# Minibinder mutations against a DUF2938 domain-containing protein

The target is a DUF2938 domain-containing protein from Bacteroidota, and the sequence used may cover only one domain. Its site combines a helix-loop-helix stretch with a proline-rich loop from later in the chain.

Target sequence: MNQLNKSLLSGLTGTATMTMGSTLMSKIFSENFSEPDHLETMIARLAPQLSSRAKTIAGWGAHCAMGIVFATVFVEIWQTKKIKANWRNAIYLGTVSGVIGLLIWKTTFKLHPLPPWINYKKYYLQRIPAHIIFAVGATLAYRLAQPQADDDDHK

Starting minibinder, 69 residues: MTKEEKGAFKYAMIYLFWNPNAGPKDAKKVAKQAKKDYAPEFKLSIEEAMKVYKKAFKVFKKLKKELGL

Co-folded model of the target and the binder:
């Protein structure tokens, strides 16, 4: 009943907070860590016939879709109540999902014929804090979608 | 070929696979689009990118003929 909506809310919120965090870190480290930019670039270089708007929409669409996939997994874990939706576990889930995201991005860049020309080592390392920010945003959204279960707030 | 010329060549080949009826007349259009899709990494002038497209077109046309397309 609420699980799909919790996954969508957590995924979109986590994606938005991640993108804001990656944009800030891009300024701090003088790199481009923007996930939707890199997805757009890869789509543009595989499907050059698409309009500029379609390329941008597809980049953001892919970014949001992956955020919803990760959040679906987080919501499933939280619904089992084996891992509580709190700040400590957000760091744990963010770190683990960051390693997974690192591997997904590394594989995607290796398979792509014309990947963006970025500092890959820095981008892969930045996947860990980016996913922690995602997990914090997703955790907040999940907790706000829980009208009855405030157990984590009092513990 | 330089890294930039290799990139422009690959882009042109991908463009031609999606647009197999494109010809040498499209060189300027494709060069402008390549510059946009590679920004800010792309340092070739429009003229240099047009030359790379024309090289890619010759290779693509040869491949198309050999494959019976």
């Amino acid at each position: 009943m609420n699980q799909l909506n919790k996954s969508l809310l957590s995924g979109l919120t986590g994606t938005a907070t991640m993108t804001m965090g990656s944009t800030l870190m891009s300024k701090i480290f003088s790199e481009n860590f923007s996930e939707p930019d890199h997805l757009e670039t890869m789509i543009a270089r595989l499907a050059p016939q698409l309009s500029s708007r379609a390329k941008t929409i597809a980049g953001w669409g892919a970014h949001c879709a992956m955020g919803i996939v990760f959040a679906t997994v987080f919501v499933e874990i939280w619904q089992t109540k084996k891992i509580k939706a709190n700040w400590r576990n957000a760091i744990y889930l963010g770190t683990v999902s960051g390693v997974i995201g690192l591997l997904i991005w590394k594989t995607t860049f290796k398979l792509h014929p014309l990947p963006p020309w970025i500092n890959y080592k820095k981008y892969y390392l930045q996947r860990i804090p980016a996913h922690i920010i995602f997990a914090v945003g997703a955790t907040l959204a999940y907790r706000l979608a829980q009208p009855q279960a405030d157990d984590d707030d009092h513990k | 070929m330089t890294k930039e010329e290799k990139g422009a060549f690959k882009y042109a080949m991908i463009y031609l696979f999606w647009n197999p009826n494109a010809g040498p007349k499209d060189a300027k259009k494709v060069a402008k689009q390549a510059k946009k899709d590679y920004a800010p990494e792309f340092k070739l002038s429009i003229e240099e990118a047009m030359k790379v497209y024309k090289k890619a077109f010759k290779v693509f046309k040869k491949l198309k003929k050999e494959l019976g397309l």

The target's helix-loop-helix stretch presents Ala44, Arg45, Leu46, Pro48, Gln49, Ser52 and Lys55, while its proline-rich loop presents Pro113 through Trp117. The binder meets them with helix 1, helix 2 and the loop that follows.

All structures and outcomes here reflect how a prediction model sees the interface, and none comes from an experiment. Each mutant is made from, and compared with, the reference, meaning the best design up to that point.

## Polar contacts on helices 1 and 2

D37N comes out behind in the prediction. Binder Asp37, on helix 2, rests against target Ala44, hydrogen-bonds through its backbone to Arg45 and forms a salt bridge with Lys55. Asparagine keeps the shape but removes the charge. The lost charge pairing may be responsible, although the mutant's placement is too uncertain to show it.

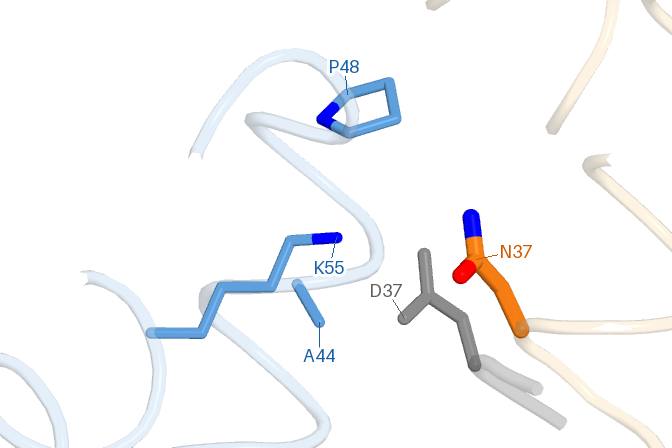
D37N is shown with the old side chain in gray, the new one in orange, and target Ala44, Pro48 and Lys55 in blue. Each close-up shows one of several predicted models, with close polar atoms joined by dashes; only those that persist from model to model count as bonds in the text.

K10Y is also inferior by the score. Binder Lys10, on helix 1, hydrogen-bonds to the backbone of target Pro113 and lies along Leu114. A rigid ring may be a poor substitute for a flexible chain tipped with an amine, but the model offers no reliable arrangement to inspect.

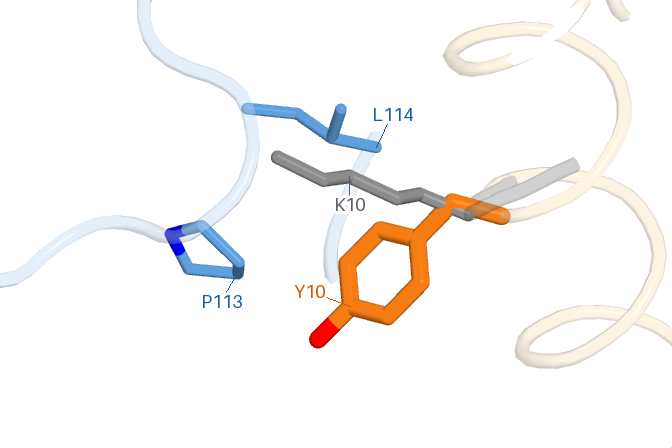
K10Y is shown beside target Pro113 and Leu114.

Q33K with F57Y comes out about level, so the starting design remains the reference. On helix 2, binder Lys33 keeps the hydrogen bond that glutamine makes to the backbone of target Pro48, while bringing a positive charge near target Lys55. Binder position 57, on helix 3, has no consistent contact with either side chain.

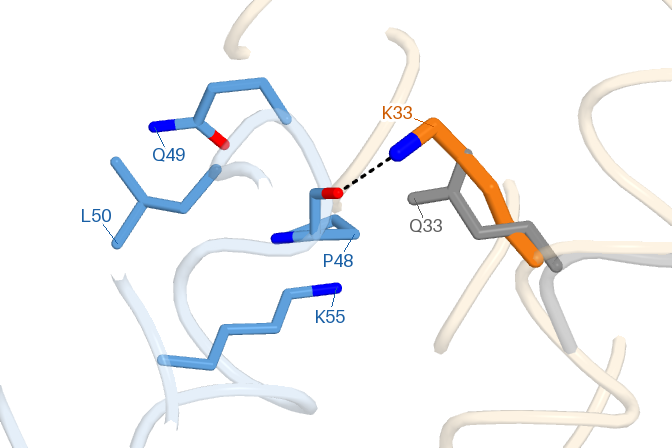
Q33K is shown with target Pro48, Gln49, Leu50 and Lys55.

## Around target Arg45

Y38M comes out ahead in the prediction and becomes the reference. Binder Tyr38, on helix 2, sits against target Arg45 and Leu114. Met38 keeps the Leu114 contact and hydrogen-bonds to Arg45 through its backbone, while binder Ile14 gains contact with target Pro113. The slimmer, more flexible side chain plausibly lets the surfaces settle together.

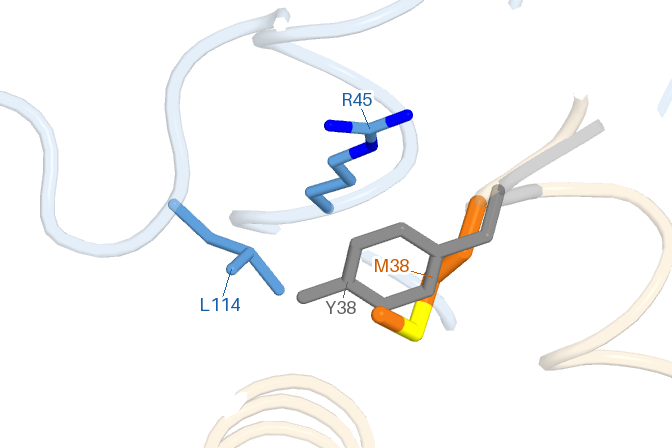
Y38M is shown with target Arg45 and Leu114.

By the score, E41F is inferior to this new reference. Glu41, in the binder's loop, forms a salt bridge with target Arg45, touches Pro116 and Trp117, and hydrogen-bonds to the Trp117 backbone. Phenylalanine retains only the packing against Trp117, which apparently cannot make up for the carboxylate's polar interactions.

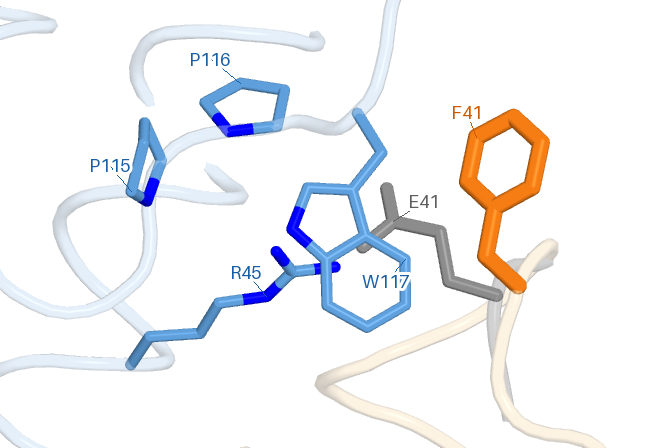
E41F is shown with target Arg45, Pro115, Pro116 and Trp117.

## Facing target Lys55 and Pro113

D37N, now in the Met38 background, falls far behind in the prediction. Binder Asn37 keeps its backbone hydrogen bond to target Arg45 but loses the Lys55 salt bridge and the packing against Ala44 and Lys55. Binder Tyr15 and Gln33 also let go of target Pro48, suggesting that the disturbance spreads.

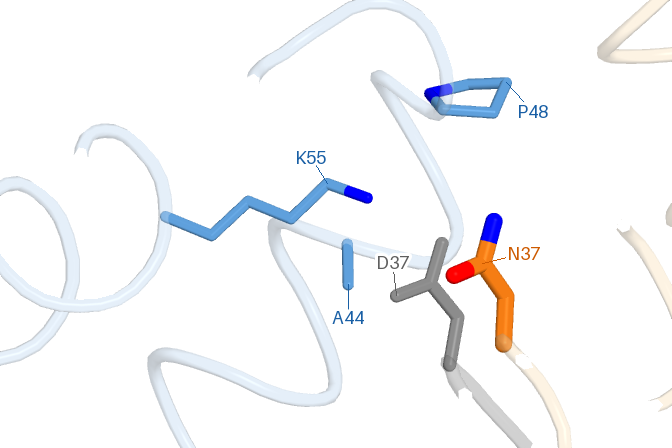
D37N is shown near target Ala44, Pro48 and Lys55.

Repeating K10Y on this reference again gives an inferior design by the score. Binder Tyr10 still touches target Leu114, and Met38 gains packing against target Arg45, but the hydrogen bond to the Pro113 backbone is gone. That bond is the likely cost.

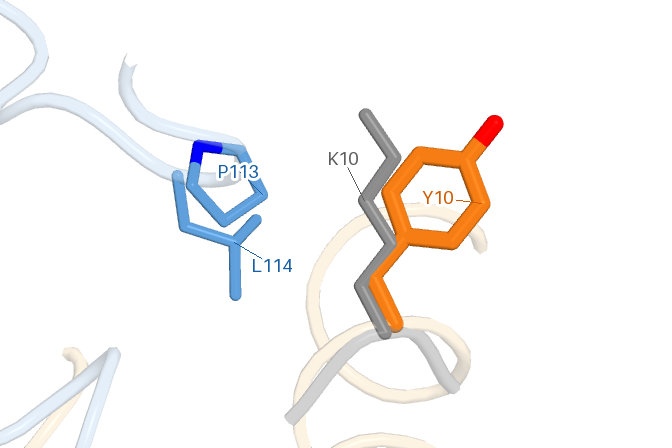
K10Y is shown with target Pro113 and Leu114.

D37V comes out behind as well. Binder Val37 packs against target Ala44 and Arg45 and keeps the backbone hydrogen bond, but offers Lys55 no partner. Binder Trp18 and Met38 gain contact with target Pro48 and Trp117, respectively, while binder Gln33 loses its hydrogen bond. The added nonpolar contact seems not to repay the polar losses.

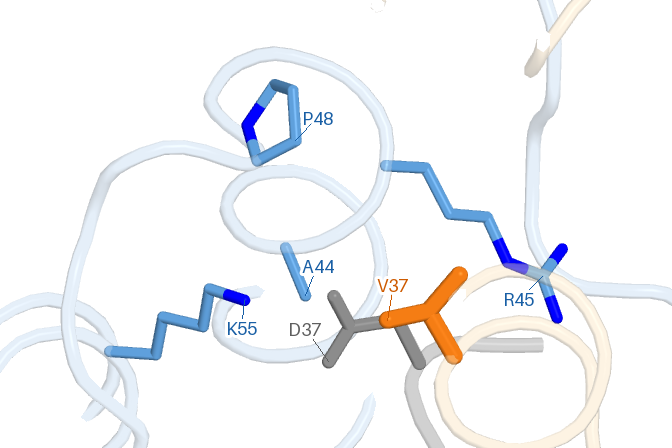
D37V is shown with target Ala44, Arg45, Pro48 and Lys55.

D37N with E41D is superior by the score, and both mutations join Met38 in the reference. Binder Asn37 now hydrogen-bonds to target Lys55 and stays against Ala44. The shorter Asp41 keeps the salt bridge to target Arg45 and the bond to the Trp117 backbone, trading packing against Pro116 for packing against Arg45. Target Pro48 gains binder Trp18 as a neighbor but loses Tyr15 and Gln33.

Since D37N alone falls behind, its effect depends on context. The shorter acid may shift the binder so that Asn37 can reach target Lys55, but E41D is not tested by itself.

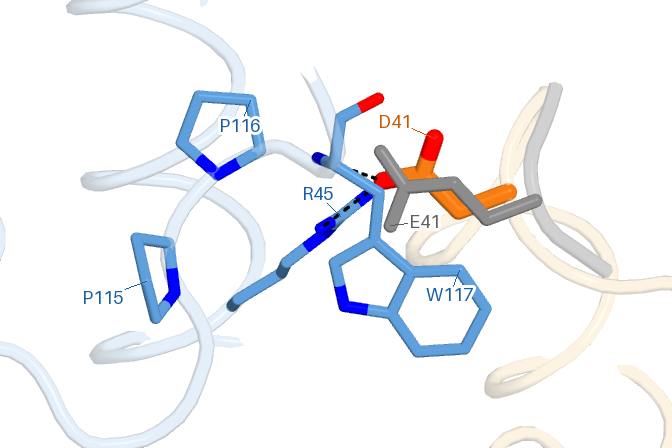
E41D is shown with target Arg45, Pro115, Pro116 and Trp117.

## The center of the interface and its periphery

I14A comes out far behind in the prediction. Binder Ile14, on helix 1, touches target Leu46, Pro48 and Pro113, bridging both parts of the site. Alanine only grazes Arg45 and Pro48. It probably leaves a hydrophobic gap, and the return of binder Gln33's hydrogen bond does not compensate.

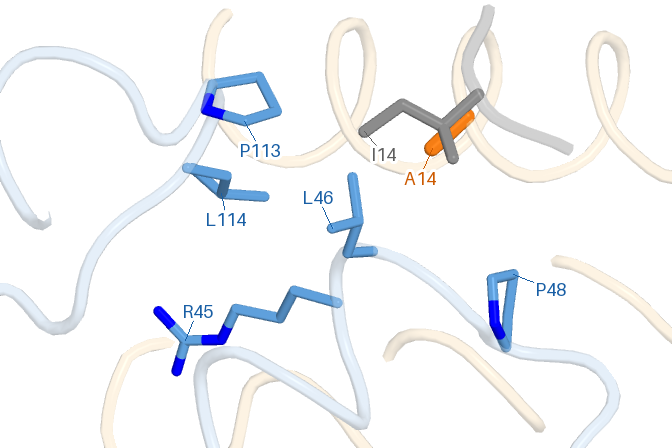
I14A is shown among target Arg45, Leu46, Pro48, Pro113 and Leu114.

K10G with D41N is far inferior by the score, and the model cannot place the mutant reliably. The pair removes the binder amine that bonds to target Pro113 and the charge that pairs with target Arg45. Glycine also tends to destabilize helices, but the contribution of each mutation cannot be separated.

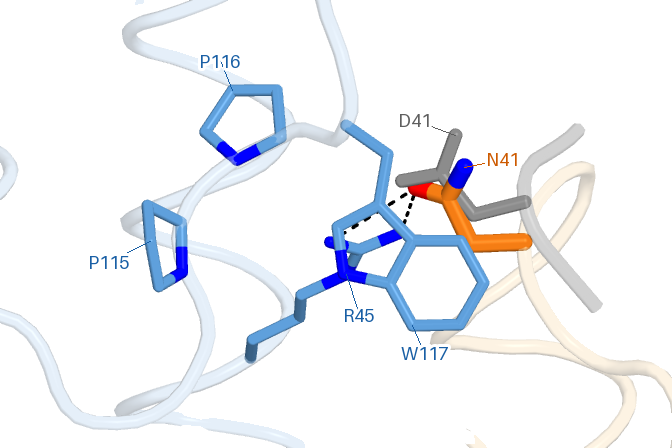
D41N is shown with target Arg45, Pro115, Pro116 and Trp117.

K61E leaves the score essentially unchanged and is not carried forward. Binder position 61, on helix 3, has no lasting contact with the target, which probably explains why it tolerates a charge reversal. Binder Asn37 and Asp41 lose packing against target Ala44 and Arg45, respectively, at no evident cost.

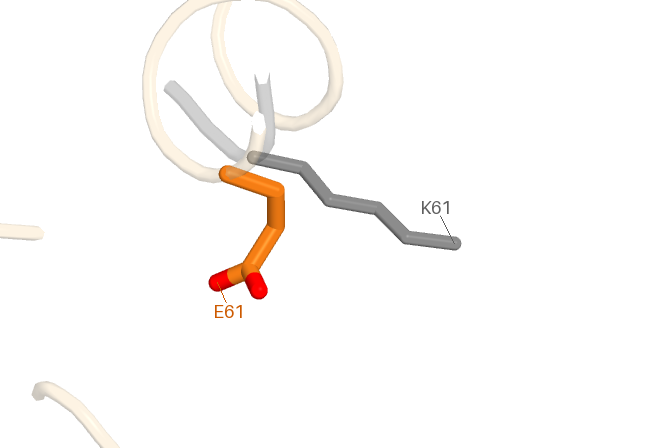
K61E is shown with no target residue close enough to draw.

## Helix 1 and the neighboring contacts

K10F with Y11V lands far behind in the prediction. Binder Phe10 spreads across target Arg45, Leu46, Pro113 and Leu114, but its ring cannot supply lysine's hydrogen bond. Val11 loses tyrosine's contact with target Pro48 and only brushes Leu114. Although binder Asn37 gains contacts, Ile14 and Trp18 lose some packing, and Lys36 loses its bond to target Ser52. Either mutation, or both, could be responsible.

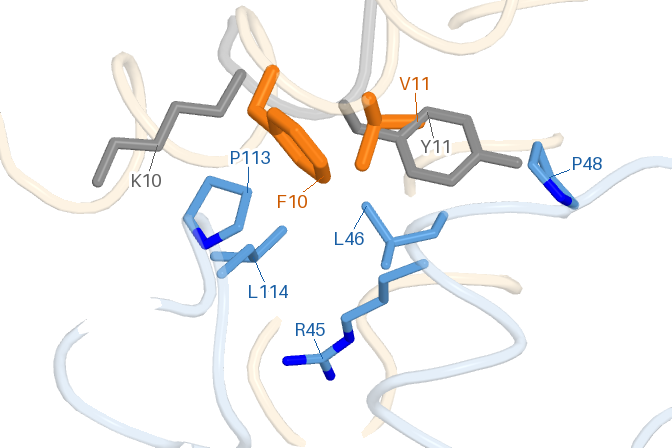
K10F and Y11V are shown with target Arg45, Leu46, Pro48, Pro113 and Leu114.

G7A comes out ahead and enters the reference. Binder Gly7 scarcely reaches target Leu114, whereas alanine sets its methyl group against Trp117. Binder Asp41 also gains contact with target Pro116. Filling a small space may account for the gain, along with alanine's greater preference for helices.

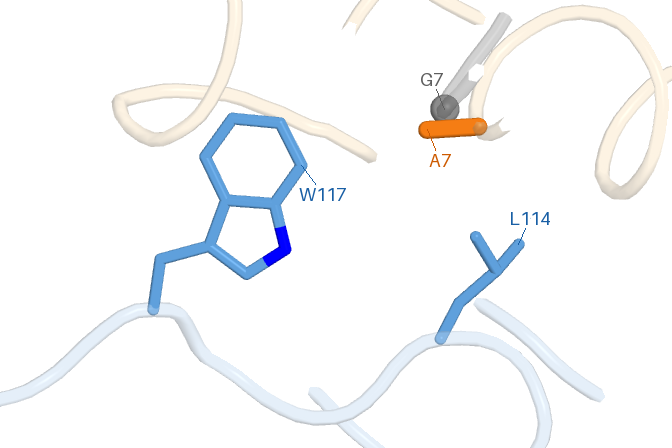
G7A is shown beside target Leu114 and Trp117.

With Y11L, the design is far inferior by the score. In the current reference, binder Tyr11 touches target Pro48 and Leu114. Leucine keeps Leu114 but exchanges Pro48 for Arg45, and binder Asp41 loses packing against target Arg45 and Pro116. Aromatic rings stack well against proline, which may be why another hydrophobic residue is not enough.

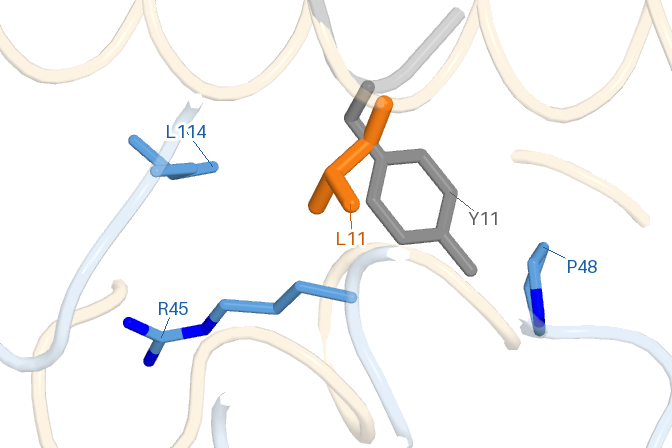
Y11L is shown with target Arg45, Pro48 and Leu114.

E4I with N37Q comes out far behind. Binder Ile4 touches target Trp117 as glutamate does. On helix 2, Gln37 keeps the backbone hydrogen bond and adds packing against target Ala44 and Arg45. However, binder Lys36 loses its bond to target Ser52, and binder Met38 loses its bond to Arg45 and its contact with Leu114. The longer amide may displace its neighbors, though neither mutation is tested alone.

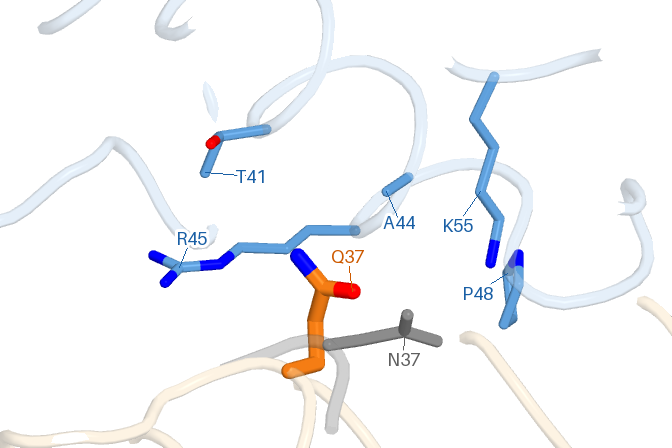
N37Q is shown with target Thr41, Ala44, Arg45, Pro48 and Lys55.

K10E is far inferior by the score. Binder Glu10 still lies against target Leu114, but a carboxylate cannot donate a hydrogen bond to the Pro113 backbone carbonyl, and that loss probably matters most. Binder Asp41 also loses packing against target Arg45, while binder Gln33 regains its bond to target Pro48.

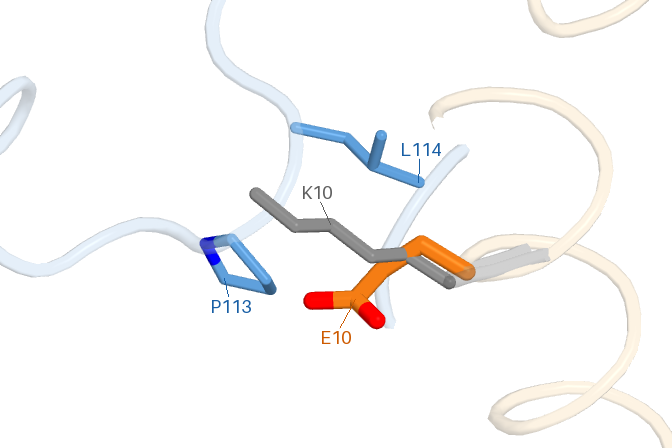
K10E is shown beside target Pro113 and Leu114.

## The whole interface

The best design carries G7A, D37N, Y38M and E41D. It comes out far ahead of the starting design, and its interface is predicted with confidence.

Final sequence: MTKEEKAAFKYAMIYLFWNPNAGPKDAKKVAKQAKKNMAPDFKLSIEEAMKVYKKAFKVFKKLKKELGL

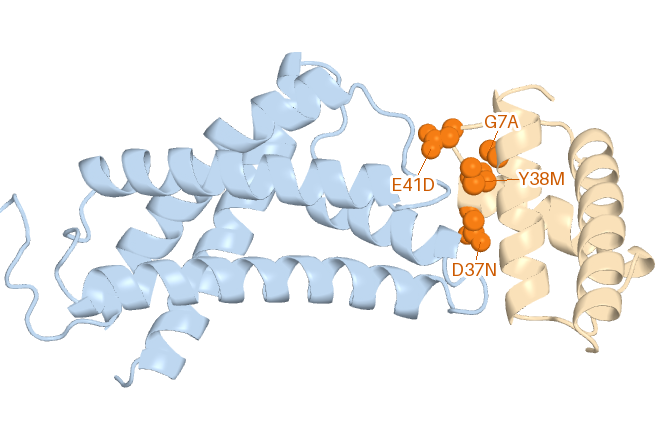
The final complex is shown with the target in pale blue, the binder in pale orange, and side chains that differ from the start as orange spheres.

The predictions favor a binder that spans both parts of the site. On helix 1, they prefer lysine at position 10 to hydrogen-bond to the backbone of target Pro113, tyrosine at 11 against Pro48 and Leu114, and a bulky hydrophobic residue such as isoleucine at 14 across Leu46, Pro48 and Pro113. Alanine suits binder position 7, beside target Trp117.

On helix 2 and the following loop, they favor flexible methionine over tyrosine at 38, and an acid at 41 to engage target Arg45 and the Trp117 backbone. Binder position 37 does best with a short polar side chain: aspartate alongside Glu41, or asparagine when paired with Asp41.

By these predictions, the changes to avoid are replacing binder Lys10, putting an aliphatic residue at 11, shrinking Ile14 and removing the charge at 41. Extra packing does not make up for lost polar contacts in the mutants that offer that trade, and those involving helix 3 bring no predicted gain.